# A nanobody against a DUF2007 domain-containing protein

A phenylalanine on a helix of the target, ringed by nanobody side chains, marks this site on a DUF2007 domain-containing protein from Bacteroidota. The structures are models, and every effect on binding is a computed estimate, untested by experiment.

Target sequence: MEGWTCIFTTNHLHEAELIKGMLEEHQIMAITVNKQDSVYLIGEVELYVQVDEAFLAMQIINKLNRE

Starting nanobody: QVQLVESGGGLVQAGGSLRLSCAASGRTSSIAQMGWFRQAPGKEREFVAAISRSGGRTYYADSVKGRFTISRDNAKNTVYLQMNSLKPEDTAVYYCAALVVDYSRYPNRPEFYWGQGTQVTVSS

Predicted structure:
Amino acid sequence: MEGWTCIFTTNHLHEAELIKGMLEEHQIMAITVNKQDSVYLIGEVELYVQVDEAFLAMQIINKLNRE
Amino acid sequence: QVQLVESGGGLVQAGGSLRLSCAASGRTSSIAQMGWFRQAPGKEREFVAAISRSGGRTYYADSVKGRFTISRDNAKNTVYLQMNSLKPEDTAVYYCAALVVDYSRYPNRPEFYWGQGTQVTVSS
């Protein structure tokens, strides 16, 4: 996906949706690619942002992951 | 594959100005975005500013907007951070960063390259 970069990967769909919501609150469009199978939910969920917003998106994600 | 060399840090009085430079070398055609982060003592590294490859899009942290200006010289593969109206709170090590994306890969995860850092100290 030209111009987009995978900024976050998780095995938990709800975590991807939470982070997507946080990015959108900061006016950063994020696209979810769910690679999990529908039965066992094995696989990855990926979040993509535009490359021009990648540094800001990383800052937001890093603050969220701090405890 | 990408090397970043920073310069321009130093000691400056509050209200003063300073200009940081970051020269990129190596596989610079792969750089999609460049920017600046900073880390004050006892704090986490935080985003300051970023500029697109073309130089047409710029992004700033709220704490520096209106005071700092990022710019790019494509011929020299160099980005600049003009820091005006400096405050003691701006005291930090400033790091240049480059983001590289290989769009031929899937997933195309970003690869980050960092400079060594340059100290900026703003005295009151």
């Amino acid at each position: 996906m030209e111009g987009w970069t995978c900024i976050f990967t998780t095995n938990h769909l709800h975590e991807a949706e939470l982070i997507k919501g946080m990015l959108e609150e900061h006016q950063i469009m994020a696209i979810t690619v769910n690679k999990q199978d529908s039965v066992y939910l094995i696989g990855e969920v990926e979040l993509y942002v535009q490359v021009d917003e990648a540094f800001l998106a990383m800052q937001i994600i890093n603050k969220l992951n701090r405890e | 594959q990408v090397q970043l060399v920073e310069s321009g840090g130093g000691l400056v009085q509050a209200g003063g100005s300073l200009r940081l430079s970051c020269a990129a070398s190596g596989r610079t055609s792969s750089i999609a975005q460049m920017g600046w982060f900073r880390q004050a003592p006892g704090k986490e590294r935080e985003f300051v500013a970023a500029i697109s490859r073309s130089g047409g899009r710029t992004y700033y942290a709220d704490s520096v907007k209106g005071r700092f200006t990022i710019s790019r010289d494509n011929a020299k593969n160099t980005v600049y951070l003009q820091m005006n109206s400096l405050k003691p709170e701006d005291t930090a090590v400033y790091y240049c960063a480059a983001l590289v994306v290989d769009y031929s890969r899937y997933p195309n995860r970003p690869e980050f390259y960092w400079g060594q850092g340059t100290q900026v100290t703003v005295s009151s």

Numbering runs sequentially along each chain, following no antibody scheme. Each candidate makes its replacements in the running best, initially the starting nanobody.

## The strands and the helix

What does Y106N/R109Y do in CDR3, where Tyr106 rests against target Lys35, and Arg109 touches target Cys6, hydrogen-bonds to Thr9 and pairs with Glu44?

The candidate is predicted to bind worse and is dropped. Asn106 has no steady partner, while Tyr109 bonds to target Glu46. The lost contacts may be responsible, but neither replacement is isolated.

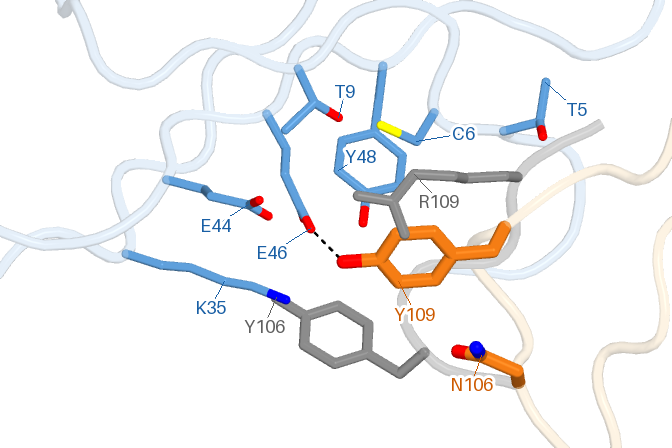
R109Y and Y106N near target Thr9, Lys35 and Glu46, with old side chains gray, new ones orange and target residues blue. In every panel, a dashed line is a polar contact in that particular model; the text follows the consensus of the predictions, so the two can differ.

How does G55S/F112L fare, given that CDR2's Gly55 has no steady contact and CDR3's Phe112 lies against target Phe55 and Met58?

It scores above the start and becomes the running best. Leu112 keeps both helix contacts, while Ser55 and binder Tyr59 gain hydrogen bonds to target Asp52, possibly securing that loop.

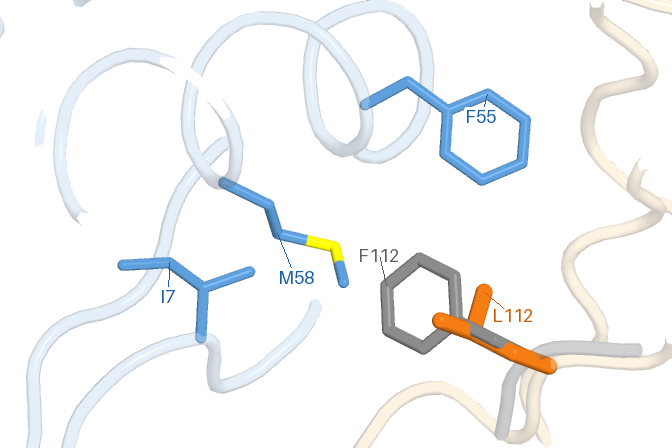
F112L beside target Ile7, Phe55 and Met58.

What about G35A/R109Y, where CDR1's Gly35 grazes target Phe55 and Arg109 meets target Cys6 and Thr9?

This pair is predicted to improve binding and is carried forward. Ala35 sits against Phe55, its methyl perhaps filling a gap. Tyr109 this time preserves the Cys6 contact and the bond to Thr9.

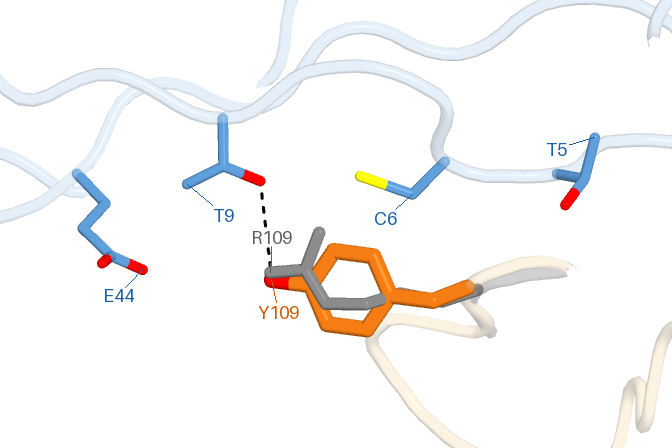
R109Y near target Thr5, Cys6, Thr9 and Glu44.

## The target's loops

Binder Gln33, in CDR1, hydrogen-bonds to the backbone of target Asp52, Ala54 and Phe55, and Tyr106 touches target Lys35. What follows from Q33E/Y106N?

The result is a poorer predicted binder. Asn106 loses Lys35, and Glu33 loses the Asp52 backbone bond, probably because a carboxylate lacks the amide's hydrogen donor.

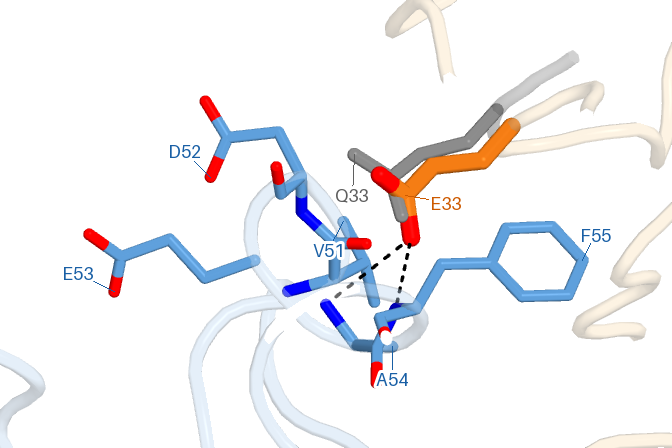
Q33E beside target Val51 through Phe55.

Binder Tyr103 lies against target Glu2 and Gly3, and Tyr106 against target Lys35. How does Y103S/Y106N compare?

It scores far below the running best. Neither small side chain holds a steady contact, suggesting that the rings supplied useful reach.

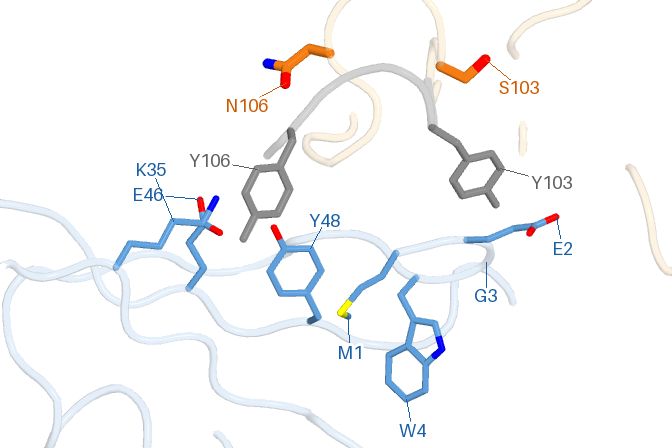
Y103S and Y106N near target Glu2, Gly3 and Lys35.

What comes of V101I/Y106L, with Val101 touching target Thr5 and Val51, and Tyr106 on target Lys35?

It is predicted to impair binding. Ile101 keeps both partners, whereas Leu106 leaves Lys35 and only brushes target Met1 and Tyr48, making it the likelier cause.

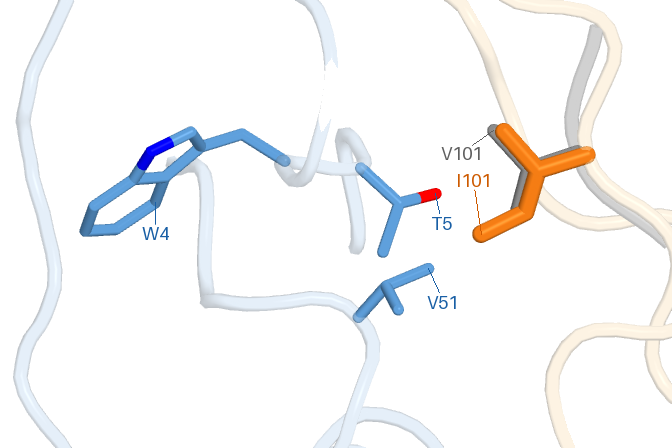
V101I beside target Trp4, Thr5 and Val51.

In CDR1, Ala32 touches target Val51 and Gln33 bonds to the backbone just beyond it. Does A32G/Q33E change anything?

Predicted binding is about the same, and the running best stays. Gly32 scarcely reaches Val51 and Glu33 loses the bond to target Asp52. New contacts, including binder Ser52's bond to the Asp52 side chain, may compensate.

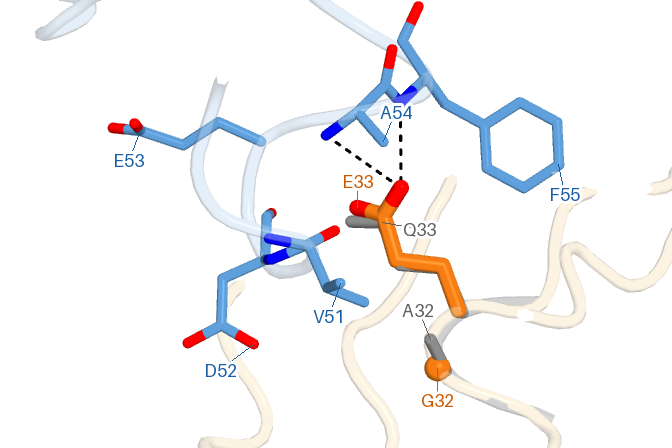
Q33E and A32G along target Val51 through Phe55.

And A32G/Y106N, which alters the binder residues resting on target Val51 and Lys35?

This candidate is predicted to bind far worse. Gly32 only skims the target, Asn106 has no steady partner, and binder Pro107 loses target Cys6 and Glu46. Loosening two binder loops together may be the cost.

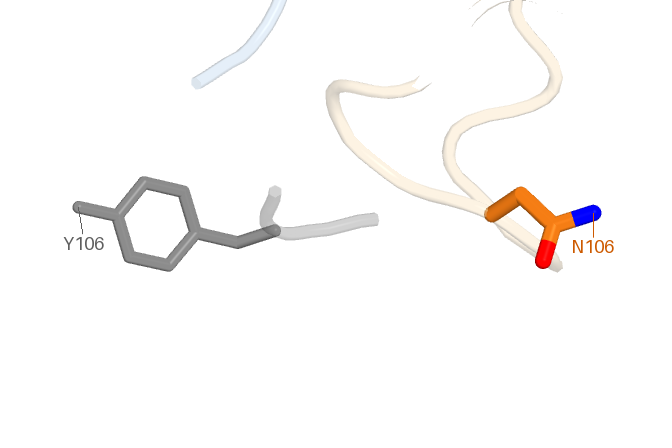
Y106N with the old binder laid onto the new pose and no target residue close enough to draw.

CDR2's Arg57 forms a salt bridge with target Glu53, beside the backbone held by binder Gln33. Where does Q33E/R57T land?

It scores about level with the running best and is not kept. Thr57 loses the bridge and Glu33 the bond to target Asp52, while binder Ser52 shifts to that residue's side chain. The bridge appears dispensable here.

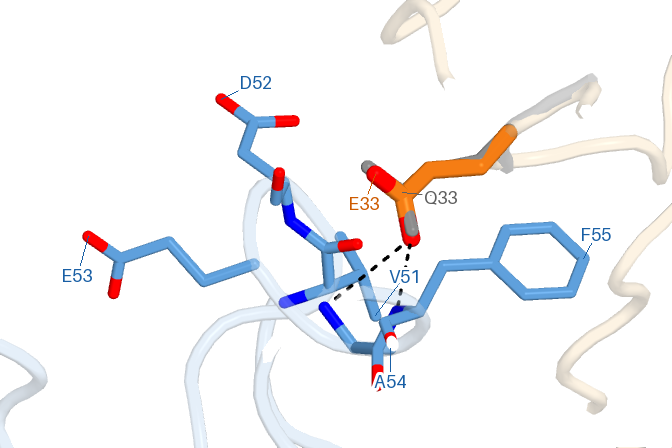
Q33E near target Asp52, Glu53, Ala54 and Phe55.

## The helix face

What happens with L99V/P107R in CDR3, where Leu99 nestles against target Ala54 and Phe55, and Pro107 against target Cys6 and Glu46?

A far poorer predicted binder results, although Arg107 forms salt bridges with target Glu44 and Glu46. The Ala54 and Cys6 contacts disappear, so close fit and proline's rigidity may outweigh added charge pairs.

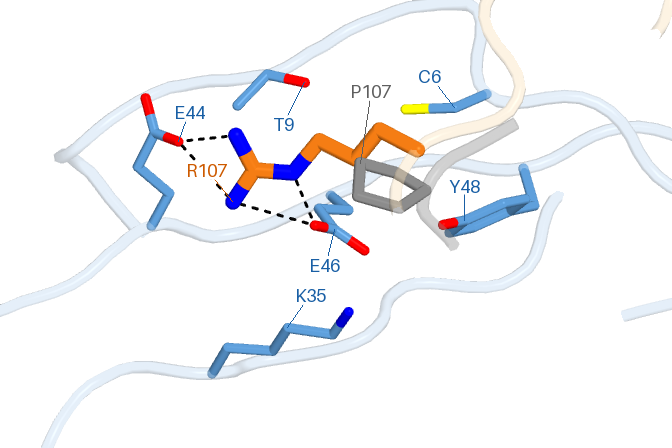
P107R near target Cys6, Glu44 and Glu46.

How about L99Y/Y103N, with Leu99 on target Ala54 and Phe55, and Tyr103 on target Glu2 and Gly3?

It scores below the running best. Tyr99 also reaches target Met58, but binder Leu112 loses that contact, which hints at crowding. Asn103 merely grazes target Glu2 and Trp4.

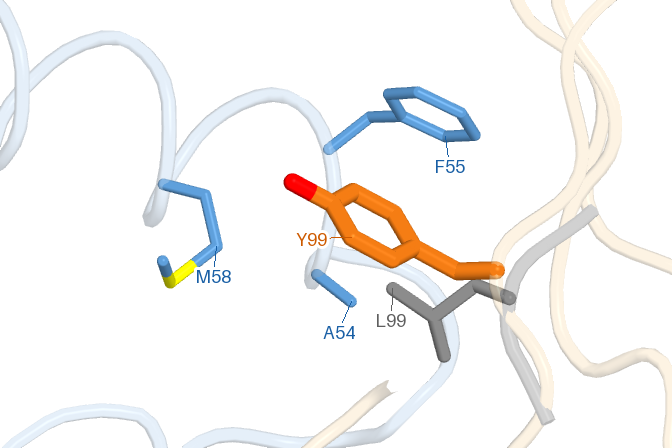
L99Y against target Ala54, Phe55 and Met58.

CDR2's Ser52 bonds to the backbone of target Asp52, and Leu99 covers target Ala54 and Phe55. What does S52G/L99Q do?

It is predicted to bind far worse. The model cannot place this candidate reliably, so contacts offer no explanation, though a polar amide plausibly suits this nonpolar patch poorly.

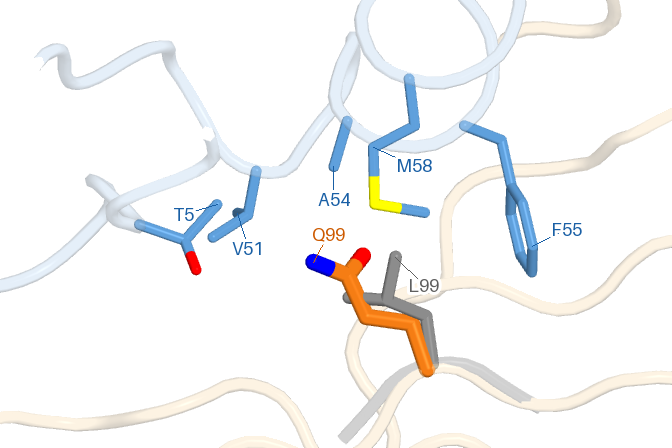
L99Q laid onto the earlier design's pose, near target Ala54, Phe55 and Met58.

## The strands and neighboring loops

Binder Tyr106 touches target Lys35, while Tyr109 meets target Cys6 and Thr9. How does Y106F/Y109Q fare?

The pair is predicted to impair binding. Those contacts survive and Phe106 adds target Tyr48, but binder Asn108 loses its backbone-to-backbone bond with Cys6, a possible cause.

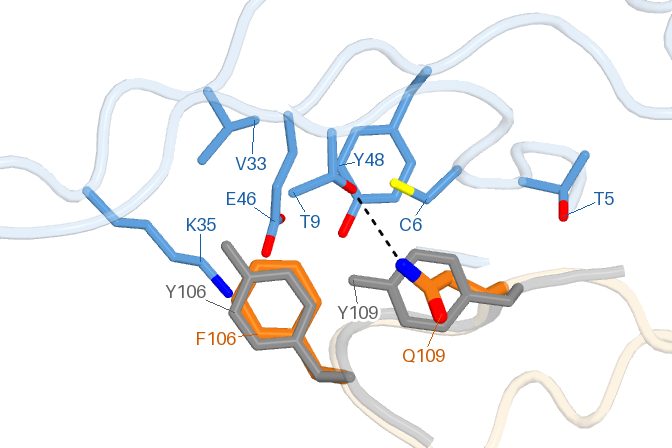
Y109Q and Y106F near target Cys6, Thr9, Lys35 and Tyr48.

What of R57Y/N108V, where Arg57 pairs with target Glu53 and the Asn108 side chain bonds to the backbone of target Trp4 and Cys6?

This is a poorer predicted binder. Tyr57 has no steady contact, and Val108 keeps only the bonds made by its own backbone. Since losing the salt bridge was tolerated earlier, the missing amide seems the likelier cause.

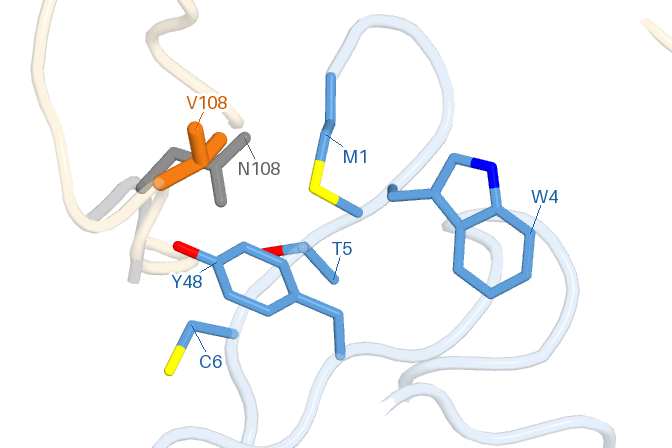
N108V beside target Trp4, Thr5 and Cys6.

With binder Gln33 bonded to the backbone at the start of the target's helix and Tyr106 on target Lys35, what does Q33R/Y106E bring?

It scores far below the running best. Glu106 forms a salt bridge with Lys35, but Arg33 makes none of the backbone bonds and binder Ala50 loses target Phe55. Arginine may be too long for this spot.

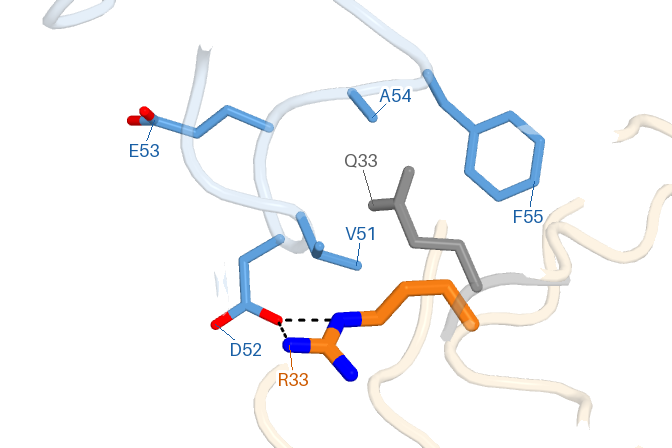
Q33R beside target Val51 through Phe55.

CDR2's Tyr59 contacts target Asp52, Glu53 and Leu56, and Asn108 bonds along target Trp4 to Cys6. How does Y59K/N108T compare?

It is predicted to bind worse. Lys59 offers only a salt bridge to Glu53, and the Thr108 side chain bonds to Trp4 but not Cys6. Either loss could matter.

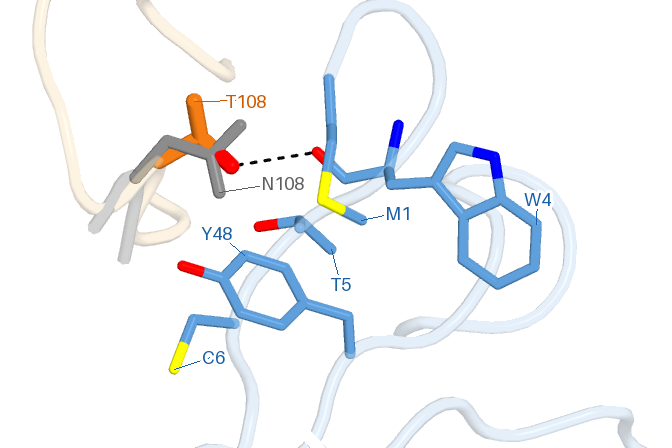
N108T beside target Trp4, Thr5 and Cys6.

Binder Val100 has no steady target contact, and Tyr106 rests on target Lys35. What comes of V100T/Y106N?

The candidate is a better predicted binder and becomes the running best. Asn106 now hydrogen-bonds to Lys35, unlike in earlier candidates. Thr100 has no steady contact either; it may influence the loop's shape, but the contacts do not establish that.

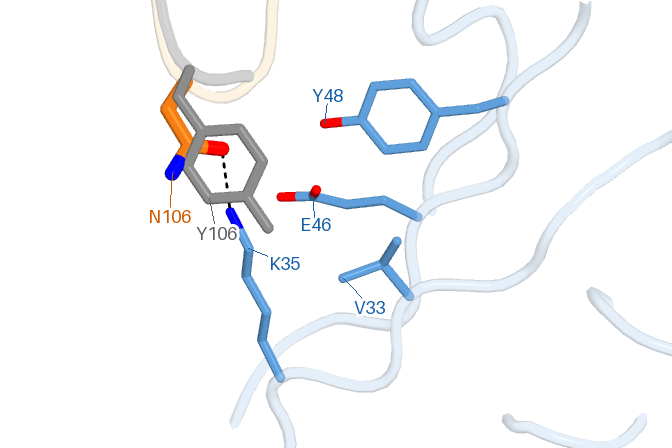
Y106N near target Val33, Lys35, Glu46 and Tyr48.

What does A32G/Q33E do in this background, where Ala32 still touches target Val51 and Gln33 bonds to target Asp52, Ala54 and Phe55?

Now it is predicted to bind far worse and is dropped. Gly32 hardly meets Val51, and binder positions 33, 52 and 59 all lose their bonds to the Asp52 backbone. Binder Ser52 gains no substitute bond this time, which may partly explain why a once neutral pair is costly.

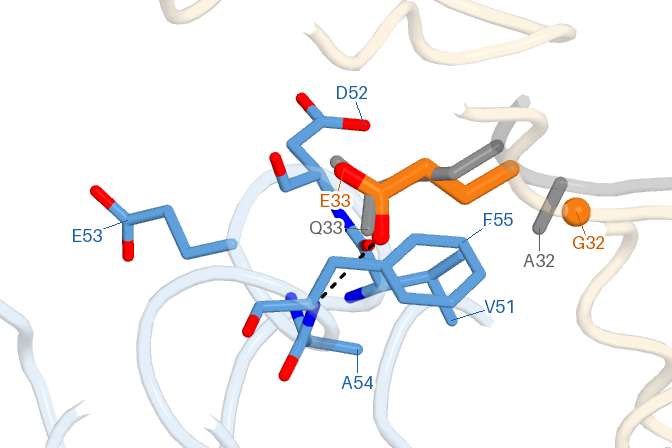
Q33E and A32G beside target Val51 through Phe55.

## The whole interface

The overall best carries G35A/G55S/V100T/Y106N/R109Y/F112L. It is predicted to bind far better than the start, with moderate confidence in its modeled interface.

Final nanobody: QVQLVESGGGLVQAGGSLRLSCAASGRTSSIAQMAWFRQAPGKEREFVAAISRSSGRTYYADSVKGRFTISRDNAKNTVYLQMNSLKPEDTAVYYCAALTVDYSRNPNYPELYWGQGTQVTVSS

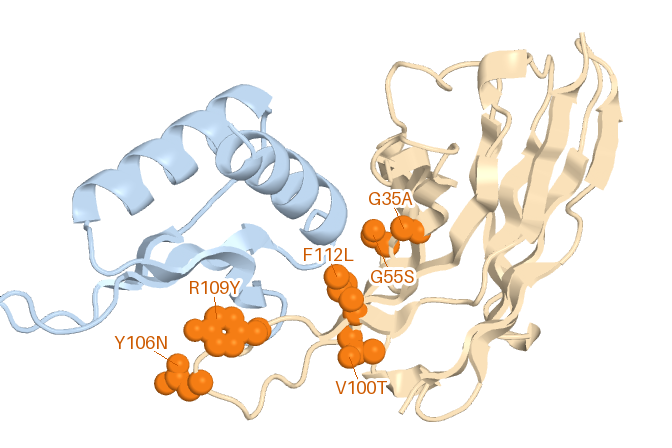
The final complex, target pale blue and binder pale orange, with side chains that differ from the start as orange spheres.

The predictions favor a snug nonpolar pocket around target Phe55, built from binder Ala35, Phe37, Ala50, Ala97, Leu99 and Leu112. Around target Asp52 they favor hydrogen-bond donors: binder Gln33, Ser52, Ser55 and Tyr59. Along the target's N-terminus and strands, they favor binder Tyr103, Pro107, the Asn108 amide and Tyr109. Binder position 106 depends on context, as asparagine comes out ahead only alongside Thr100.

Because replacements came in pairs, individual credit remains uncertain. Still, the predictions argue against replacing binder Leu99, shrinking Tyr103, giving up bonds to the target's backbone, or trading close fit for new salt bridges.